# Designing a minibinder against a Bacteriovorax transcriptional regulator

The target is a transcriptional regulatory protein, C-terminal domain protein, from Bacteriovorax sp. BSW11_IV: MNKINEAKARNNSTDEIYLVHEDMKLNKKLQTLAINGSDVSISQTEFKFLCYLIHHKDKLIPRDEIVTNVWGENFYITKNNFNTHVSNLRRKIVESIYTIYAIKGAGIKFSKKEI

The starting design is a 75-residue minibinder: MPLSPEERREIQRRSDDALSDFLYQIDDAIRKGAKPGDPEAKRRLQIAMDAVVALGEYKEDDLKEQIEDSWKEFQ

Predicted structure:
């Protein structure tokens, strides 16, 4: 059995649980991330954060909007702990062609790295 | 017996989740108006810290520093 046929058989009932974005593959059921085919450890919170960023690629997103959509309405988070989540997620996706830009006073942008 | 790559990734994921919960517990205590010495906040933070420390990646002193830095920001 060749790998193409095996992959098709394996994916026949689970295609809707994956989010594929260029070099990233996210399993929404297991909340796992692979970059360029290599598994990358990620927290449940970081997974939700990354999913939101991918959906809003190239947009500058205010911190409060991110907090509401990732943690919930009226959720309180200190800047220190928010920045820790951003820093950890940026480090975990370091092998991607994408990164997270933090623009002081304005928010977060998920975009391709500038060369 | 050394850990397999898969076991290492699972332990790392559990450590990442434990840290995320710890950060949440800090911010939840601050949101509720607890001061650093509040007994209930201290108890809940100690439970969360112990869970993170048990997984081996972070030291308790570093987690205490995270708590202190977050409360300083709030004041």
């Amino acid at each position: 059995m060749n790998k193409i046929n095996e992959a098709k058989a394996r994916n026949n009932s689970t295609d809707e649980i994956y989010l594929v974005h260029e070099d990233m593959k996210l399993n929404k059921k297991l909340q796992t991330l692979a970059i360029n085919g290599s598994d990358v450890s990620i927290s449940q919170t970081e997974f939700k954060f990354l999913c939101y960023l991918i959906h809003h690629k190239d947009k500058l997103i205010p911190r409060d909007e991110i907090v509401t959509n990732v943690w919930g309405e009226n959720f309180y988070i200190t800047k220190n702990n928010f920045n820790t989540h951003v820093s950890n997620l940026r480090r975990k996706i370091v092998e991607s062609i994408y990164t997270i830009y933090a623009i002081k006073g304005a928010g977060i942008k998920f975009s391709k790295k500038e060369i | 017996m050394p850990l397999s790559p898969e076991e290492r990734r699972e332990i790392q994921r559990r450590s990442d989740d434990a840290l995320s919960d710890f950060l949440y517990q800090i911010d939840d205590a601050i949101r509720k108006g607890a001061k650093p010495g509040d007994p209930e906040a201290k108890r809940r933070l100690q439970i969360a810290m112990d869970a993170v420390v048990a997984l081996g990646e972070y030291k308790e002193d570093d987690l205490k520093e995270q708590i202190e830095d977050s409360w300083k920001e709030f004041q």

Binder helix 1 runs from the target's D39–T45 stretch to its F75–T78 loop. Binder helix 3 meets that loop and the target helix carrying K79, N80, N81 and T84. All structures and binding effects here are computed, and none is measured.

Each variant adds a mutation to the incumbent, the best design so far, and is compared with it. Mutations always refer to the binder.

## Around target N80, N81 and Q44

Binder S70, in helix 3, hydrogen-bonds to target N80 and N81. Will the target be bound less tightly after S70D? Yes, far less tightly, in the prediction. The variant has no reliable pose, and the starting design stays. A larger, charged group probably fits poorly where a small hydroxyl serves.

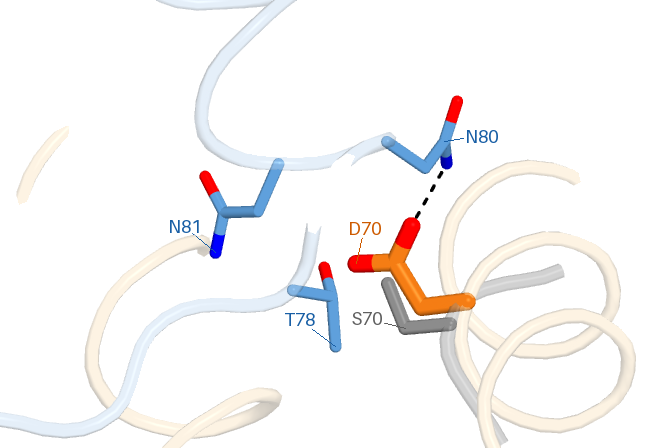
S70D near target T78, N80 and N81, with the old side chain gray, the new one orange and target residues blue. Throughout, dashed lines are the polar contacts of just the one model drawn; some don't hold up in repeat predictions, and the text doesn't count them.

Binder L23, in helix 1, rests against target N81, T84 and H85, and makes a backbone hydrogen bond to N81. Does L23A compromise predicted recognition? Yes, severely. The model cannot place this variant with confidence, and it is dropped. Alanine presumably leaves too much of this surface uncovered.

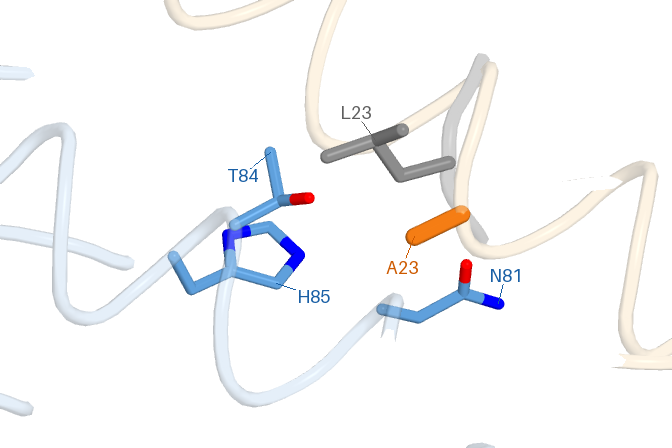
L23A beside target N81, T84 and H85.

Binder D17, in helix 1, hydrogen-bonds to the backbone of target Q44. Is the design a worse binder after D17G? Yes, it is predicted to bind worse, so the incumbent stands. No dependable pose emerges. Glycine removes the bonding side chain and may also weaken the helix.

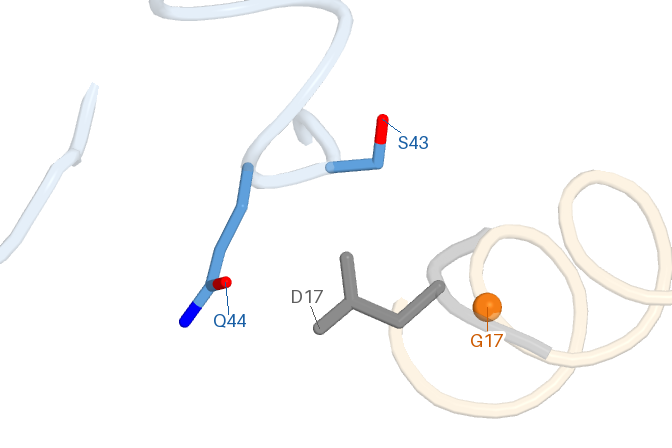
D17G beside target S43 and Q44.

Binder D69, in helix 3, only grazes target N80. In the model, does D69K tighten or loosen the complex? It tightens the modelled complex, and this variant becomes the incumbent. Lysine also just grazes N80, so the contacts do not explain the gain. Reversing the charge might ease repulsion within this acidic helix.

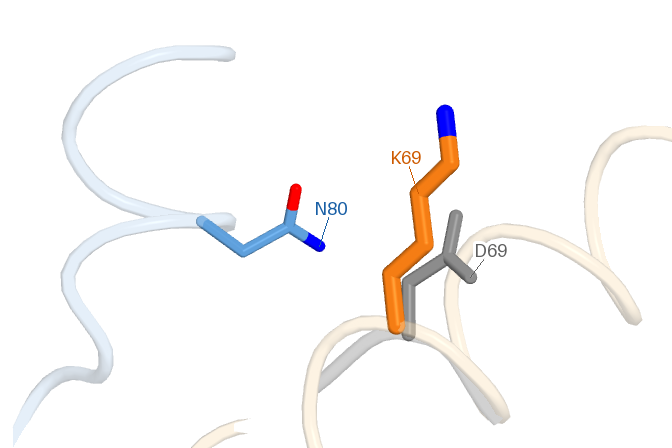
D69K near target N80.

## The target's F75–T78 loop and the adjoining helix

Binder D27, in helix 1, nestles against target Y76, I77, T78 and N81, hydrogen-bonding to N81 and to both the side chain and backbone of T78. Will the target be held less tightly after D27N? Yes, much less tightly by prediction. The pose becomes uncertain, and D27 stays. Asparagine is nearly the same size, which suggests that the site needs the charge or the paired acceptor oxygens of a carboxylate.

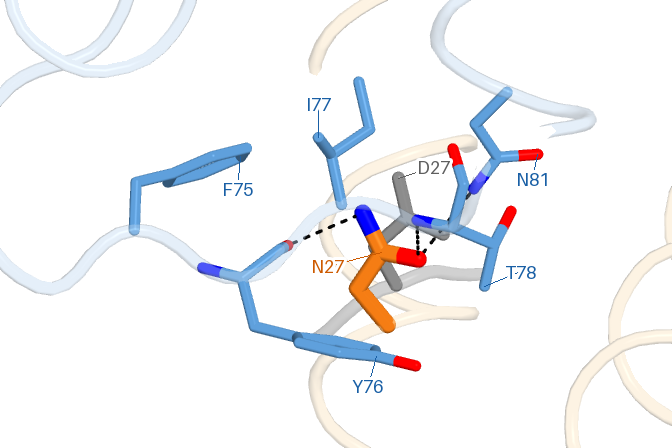
D27N with target F75, Y76, I77, T78 and N81.

Binder Q66, in helix 3, hydrogen-bonds to target N81 and T84, and through its backbone to N80. Does Q66D compromise recognition? Yes, predicted recognition suffers greatly. No trustworthy pose is found, and the mutation is discarded. Aspartate is shorter and lacks glutamine's hydrogen-bond donor, and either difference could matter.

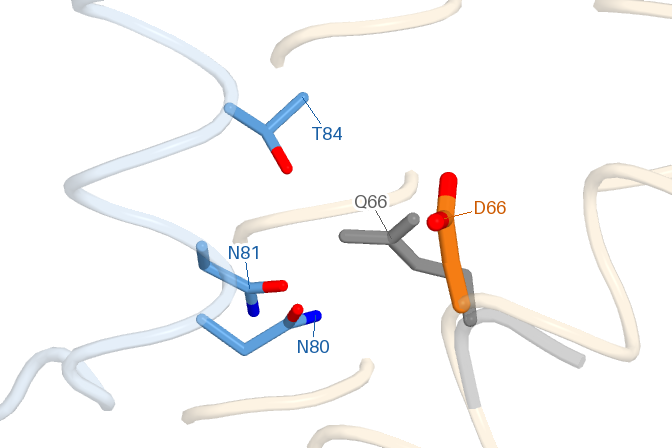
Q66D with target N80, N81 and T84.

Binder F74, in helix 3, makes only glancing contact with target Y76 in the incumbent. Does F74I make it a worse binder? No, it is expected to bind better, and I74 joins K69 in the new incumbent. Isoleucine lightly brushes Y76 and T78. A more compact hydrophobic group may sit more easily beside the loop, though such faint contacts are weak evidence.

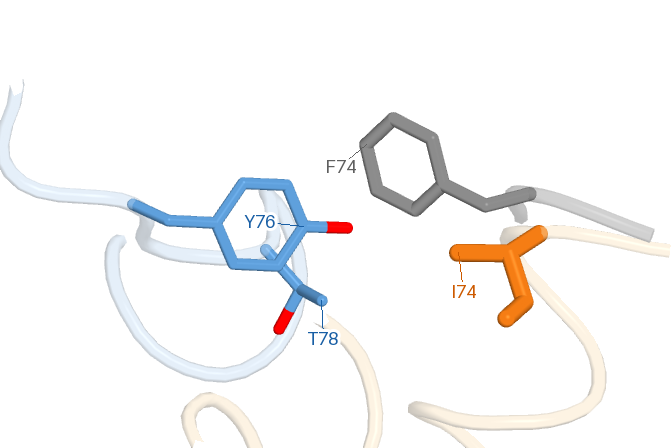
F74I near target Y76 and T78.

Binder R31, in helix 1, leans on target Y76. Does R31G tighten or loosen the computed complex? It tightens it, and G31 is carried forward with K69 and I74. Glycine hardly reaches Y76, but binder I74 now settles against that ring, while binder D27 shifts its packing from Y76 to F75. Removing the long side chain may give the loop room to seat better.

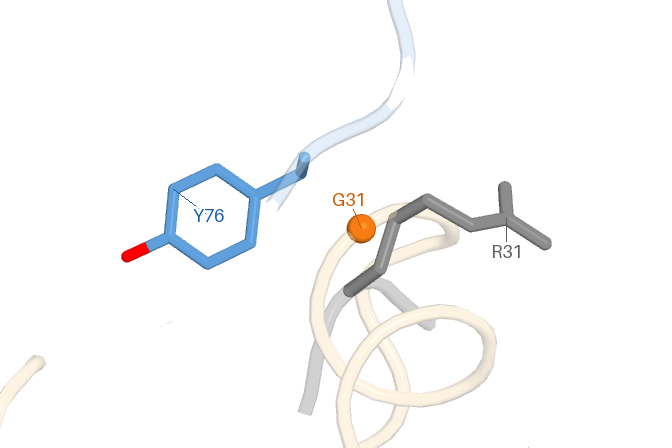
R31G near target Y76.

Binder Y24, in helix 1, lies against target F75. Will the target be bound less tightly after Y24R? Yes, the predicted binding is weaker, so Y24 remains. Arginine still meets F75, but binder I74 loses its packing against Y76. An aromatic ring probably supports this part of the loop better than a flexible, charged chain.

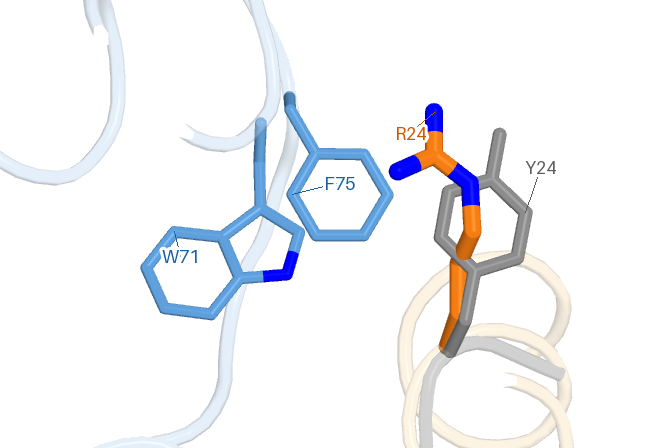
Y24R with target W71 and F75.

Binder Q66 still hydrogen-bonds to target N81 and T84. Does Q66T compromise recognition? Yes, modelled recognition declines, and the incumbent holds. Threonine only skims N80 and N81, and binder S70 loses its hydrogen bond to N80. Together with Q66D, this suggests that the position needs glutamine's reach.

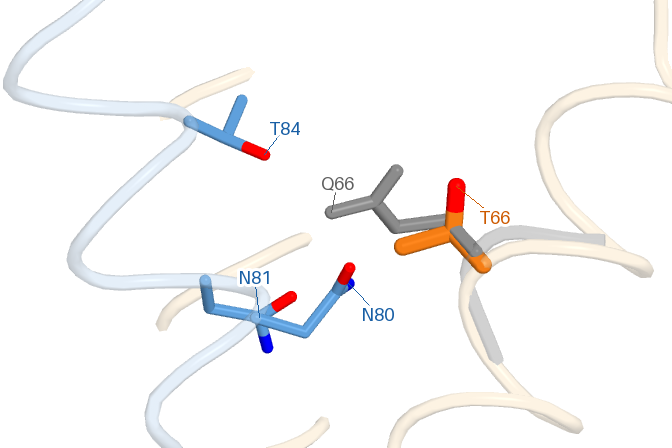
Q66T with target N80, N81 and T84.

Binder E73, in helix 3, lies along target T78 and K79 and hydrogen-bonds to the backbone of K79 and N80. Is the design a worse binder after E73N? Yes, it is predicted to bind far worse and is set aside. Asparagine keeps only faint contact with K79 and N80, and packing is lost between binder D17 and target S43 and between binder I74 and target Y76. Glutamate probably caps the start of the target helix, where free backbone NH groups favor a negative charge.

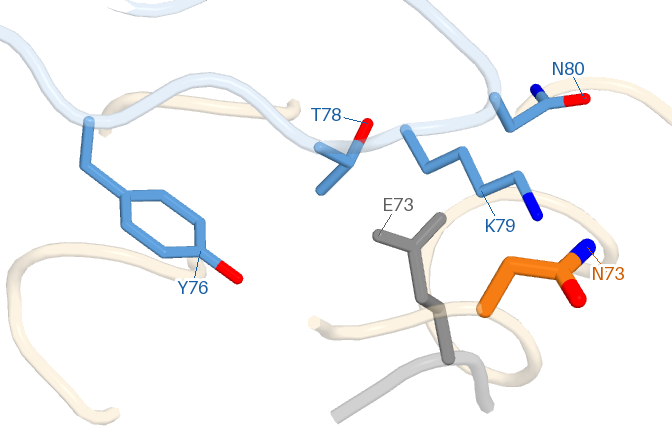
E73N with target Y76, T78, K79 and N80.

Binder D27 now sits against target F75, I77, T78 and N81, hydrogen-bonding to T78 and N81. In the model, does D27S tighten or loosen the complex? It loosens the modelled complex greatly, so aspartate is retained. Serine keeps the F75 contact and the N81 bond but lets go of I77 and T78. Binder Q66 loses its bond to N81, S70 its bond to N80, and R9 its packing on target D39. As with D27N, the carboxylate seems essential, perhaps because it holds neighboring contacts in register.

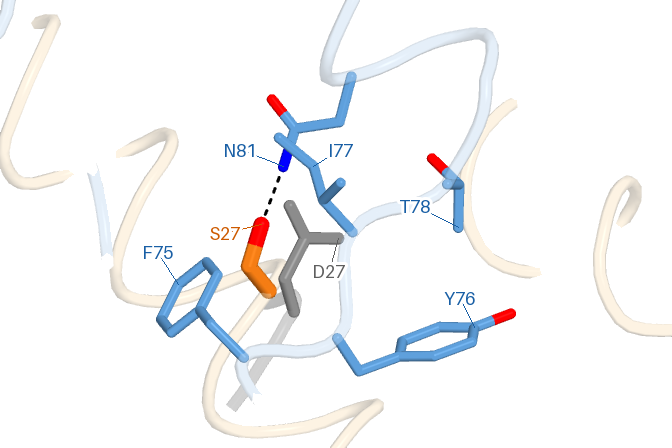
D27S with target F75, Y76, I77, T78 and N81.

Binder G31 makes scant contact with target Y76. Will the target be held less tightly after G31K? Yes, the computed binding weakens, and glycine stays. Lysine presses against Y76, and binder D27 swings back from F75 to Y76. Farther away, binder R9 gains a backbone hydrogen bond to target S41, while binder D16 loses its S41 bond and S43 packing. Both arginine and lysine fare worse than glycine, so a long, positive side chain here probably disturbs how the helix seats.

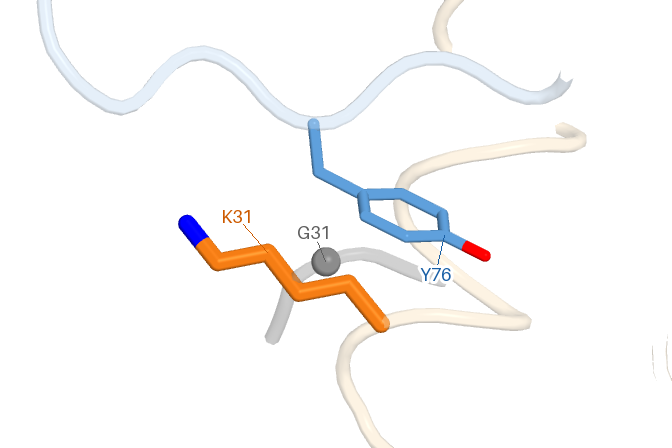
G31K near target Y76.

## Along the target's K79–H85 helix

Binder E73 rests on target T78 and K79 while bonding to the backbone of K79 and N80. Does E73D compromise recognition? Yes, predicted recognition falls, and E73 is kept. Aspartate preserves the backbone bonds but packs against N80 instead, while binder S70 gains contact with T78. The loss is smaller than with asparagine, suggesting that the charge matters and that glutamate's length adds to the fit.

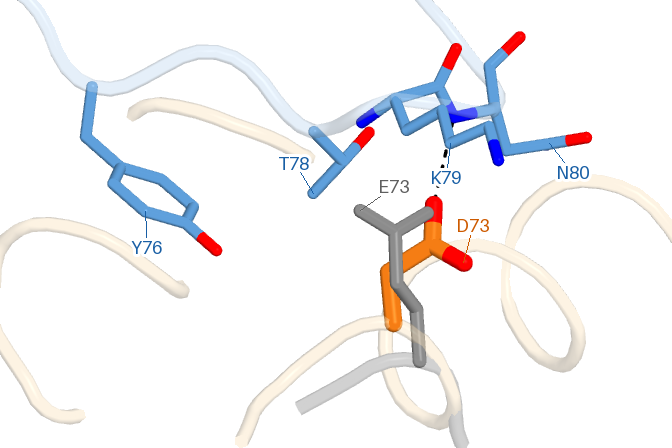
E73D with target Y76, T78, K79 and N80.

Binder L23 covers target N81, T84 and H85, with a backbone hydrogen bond to N81. Does L23I make the design a worse binder? No, it is predicted to bind about the same, and the incumbent keeps its place. Isoleucine retains packing on N81 and H85 but loses T84 and the backbone bond. Binder S20 switches its hydrogen bond from target T45 to S43, binder R13 loses its backbone bond to S41, and binder D16 moves away from the like-charged target E46. Given the L23A result, hydrophobic bulk seems to matter more than exact shape.

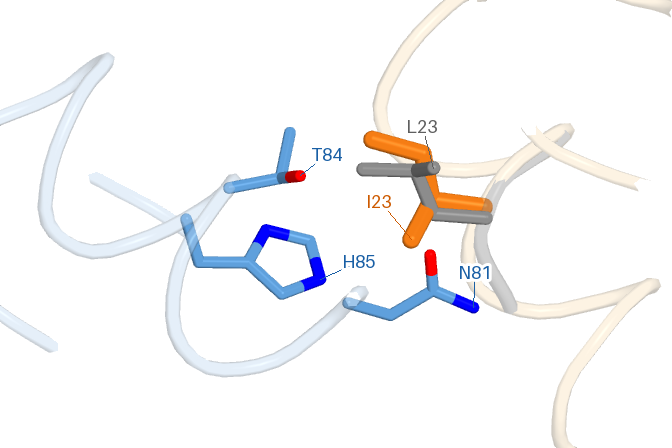
L23I with target N81, T84 and H85.

Binder E73 remains bonded to the backbone of target K79 and N80. Does E73Y tighten or loosen the computed complex? It loosens it greatly, and the incumbent is unchanged. The model finds no convincing pose. A bulky, neutral ring is probably a poor substitute for a carboxylate at the start of the target helix.

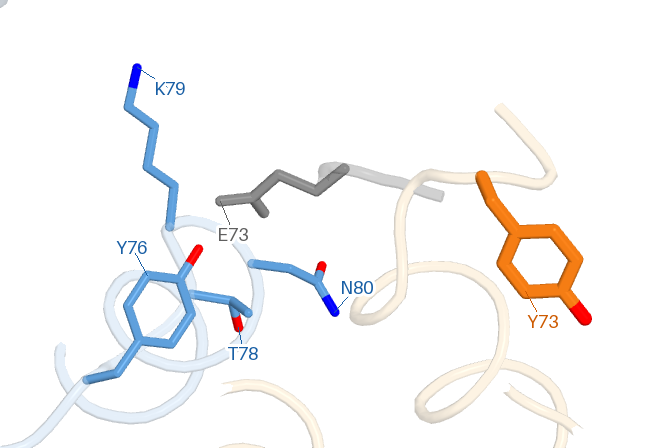
E73Y laid onto the earlier design's pose, with target Y76, T78, K79 and N80.

## The assembled interface

The best design carries R31G/D69K/F74I and is predicted to bind far better than the start, with a confidently modelled interface.

Its sequence is: MPLSPEERREIQRRSDDALSDFLYQIDDAIGKGAKPGDPEAKRRLQIAMDAVVALGEYKEDDLKEQIEKSWKEIQ

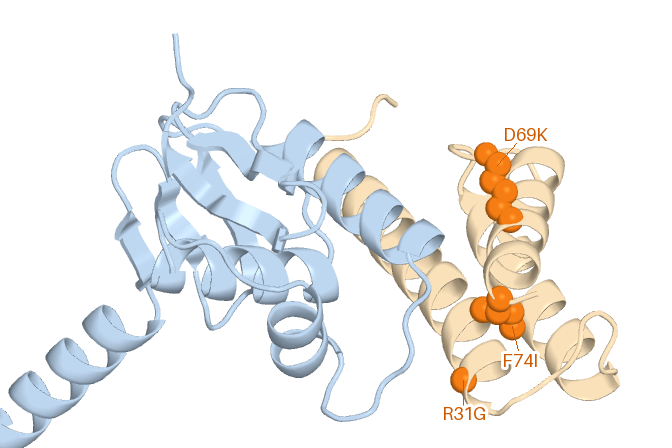
The whole final complex, with the target pale blue, the binder pale orange and the side chains that differ from the start as orange spheres.

## What this target wants from a binder

The predictions favor a precise polar network around target T78–N81. Binder D27 supplies a carboxylate to T78 and N81, and E73 supplies another to the backbone of K79 and N80. Small, neutral S70 and long, neutral Q66 complete the network. They disfavor removing either acid's charge, shortening residue 66 or 73, and putting aspartate at 70.

Hydrophobic support also appears important: leucine or isoleucine at binder position 23 against target N81 and H85, and tyrosine rather than arginine at 24 against F75. Farther along the site, D17 is favored over glycine for the backbone of target Q44. The binder's R9 and D16 form modelled salt bridges to target D39 and K92, but neither is tested by mutation.

All the predicted gains come from the rim. The models prefer glycine to a long, positive side chain at 31, isoleucine to phenylalanine at 74, and lysine to aspartate at 69. Overall, they favor preserving the central hydrogen bonds and avoiding excess bulk around target Y76.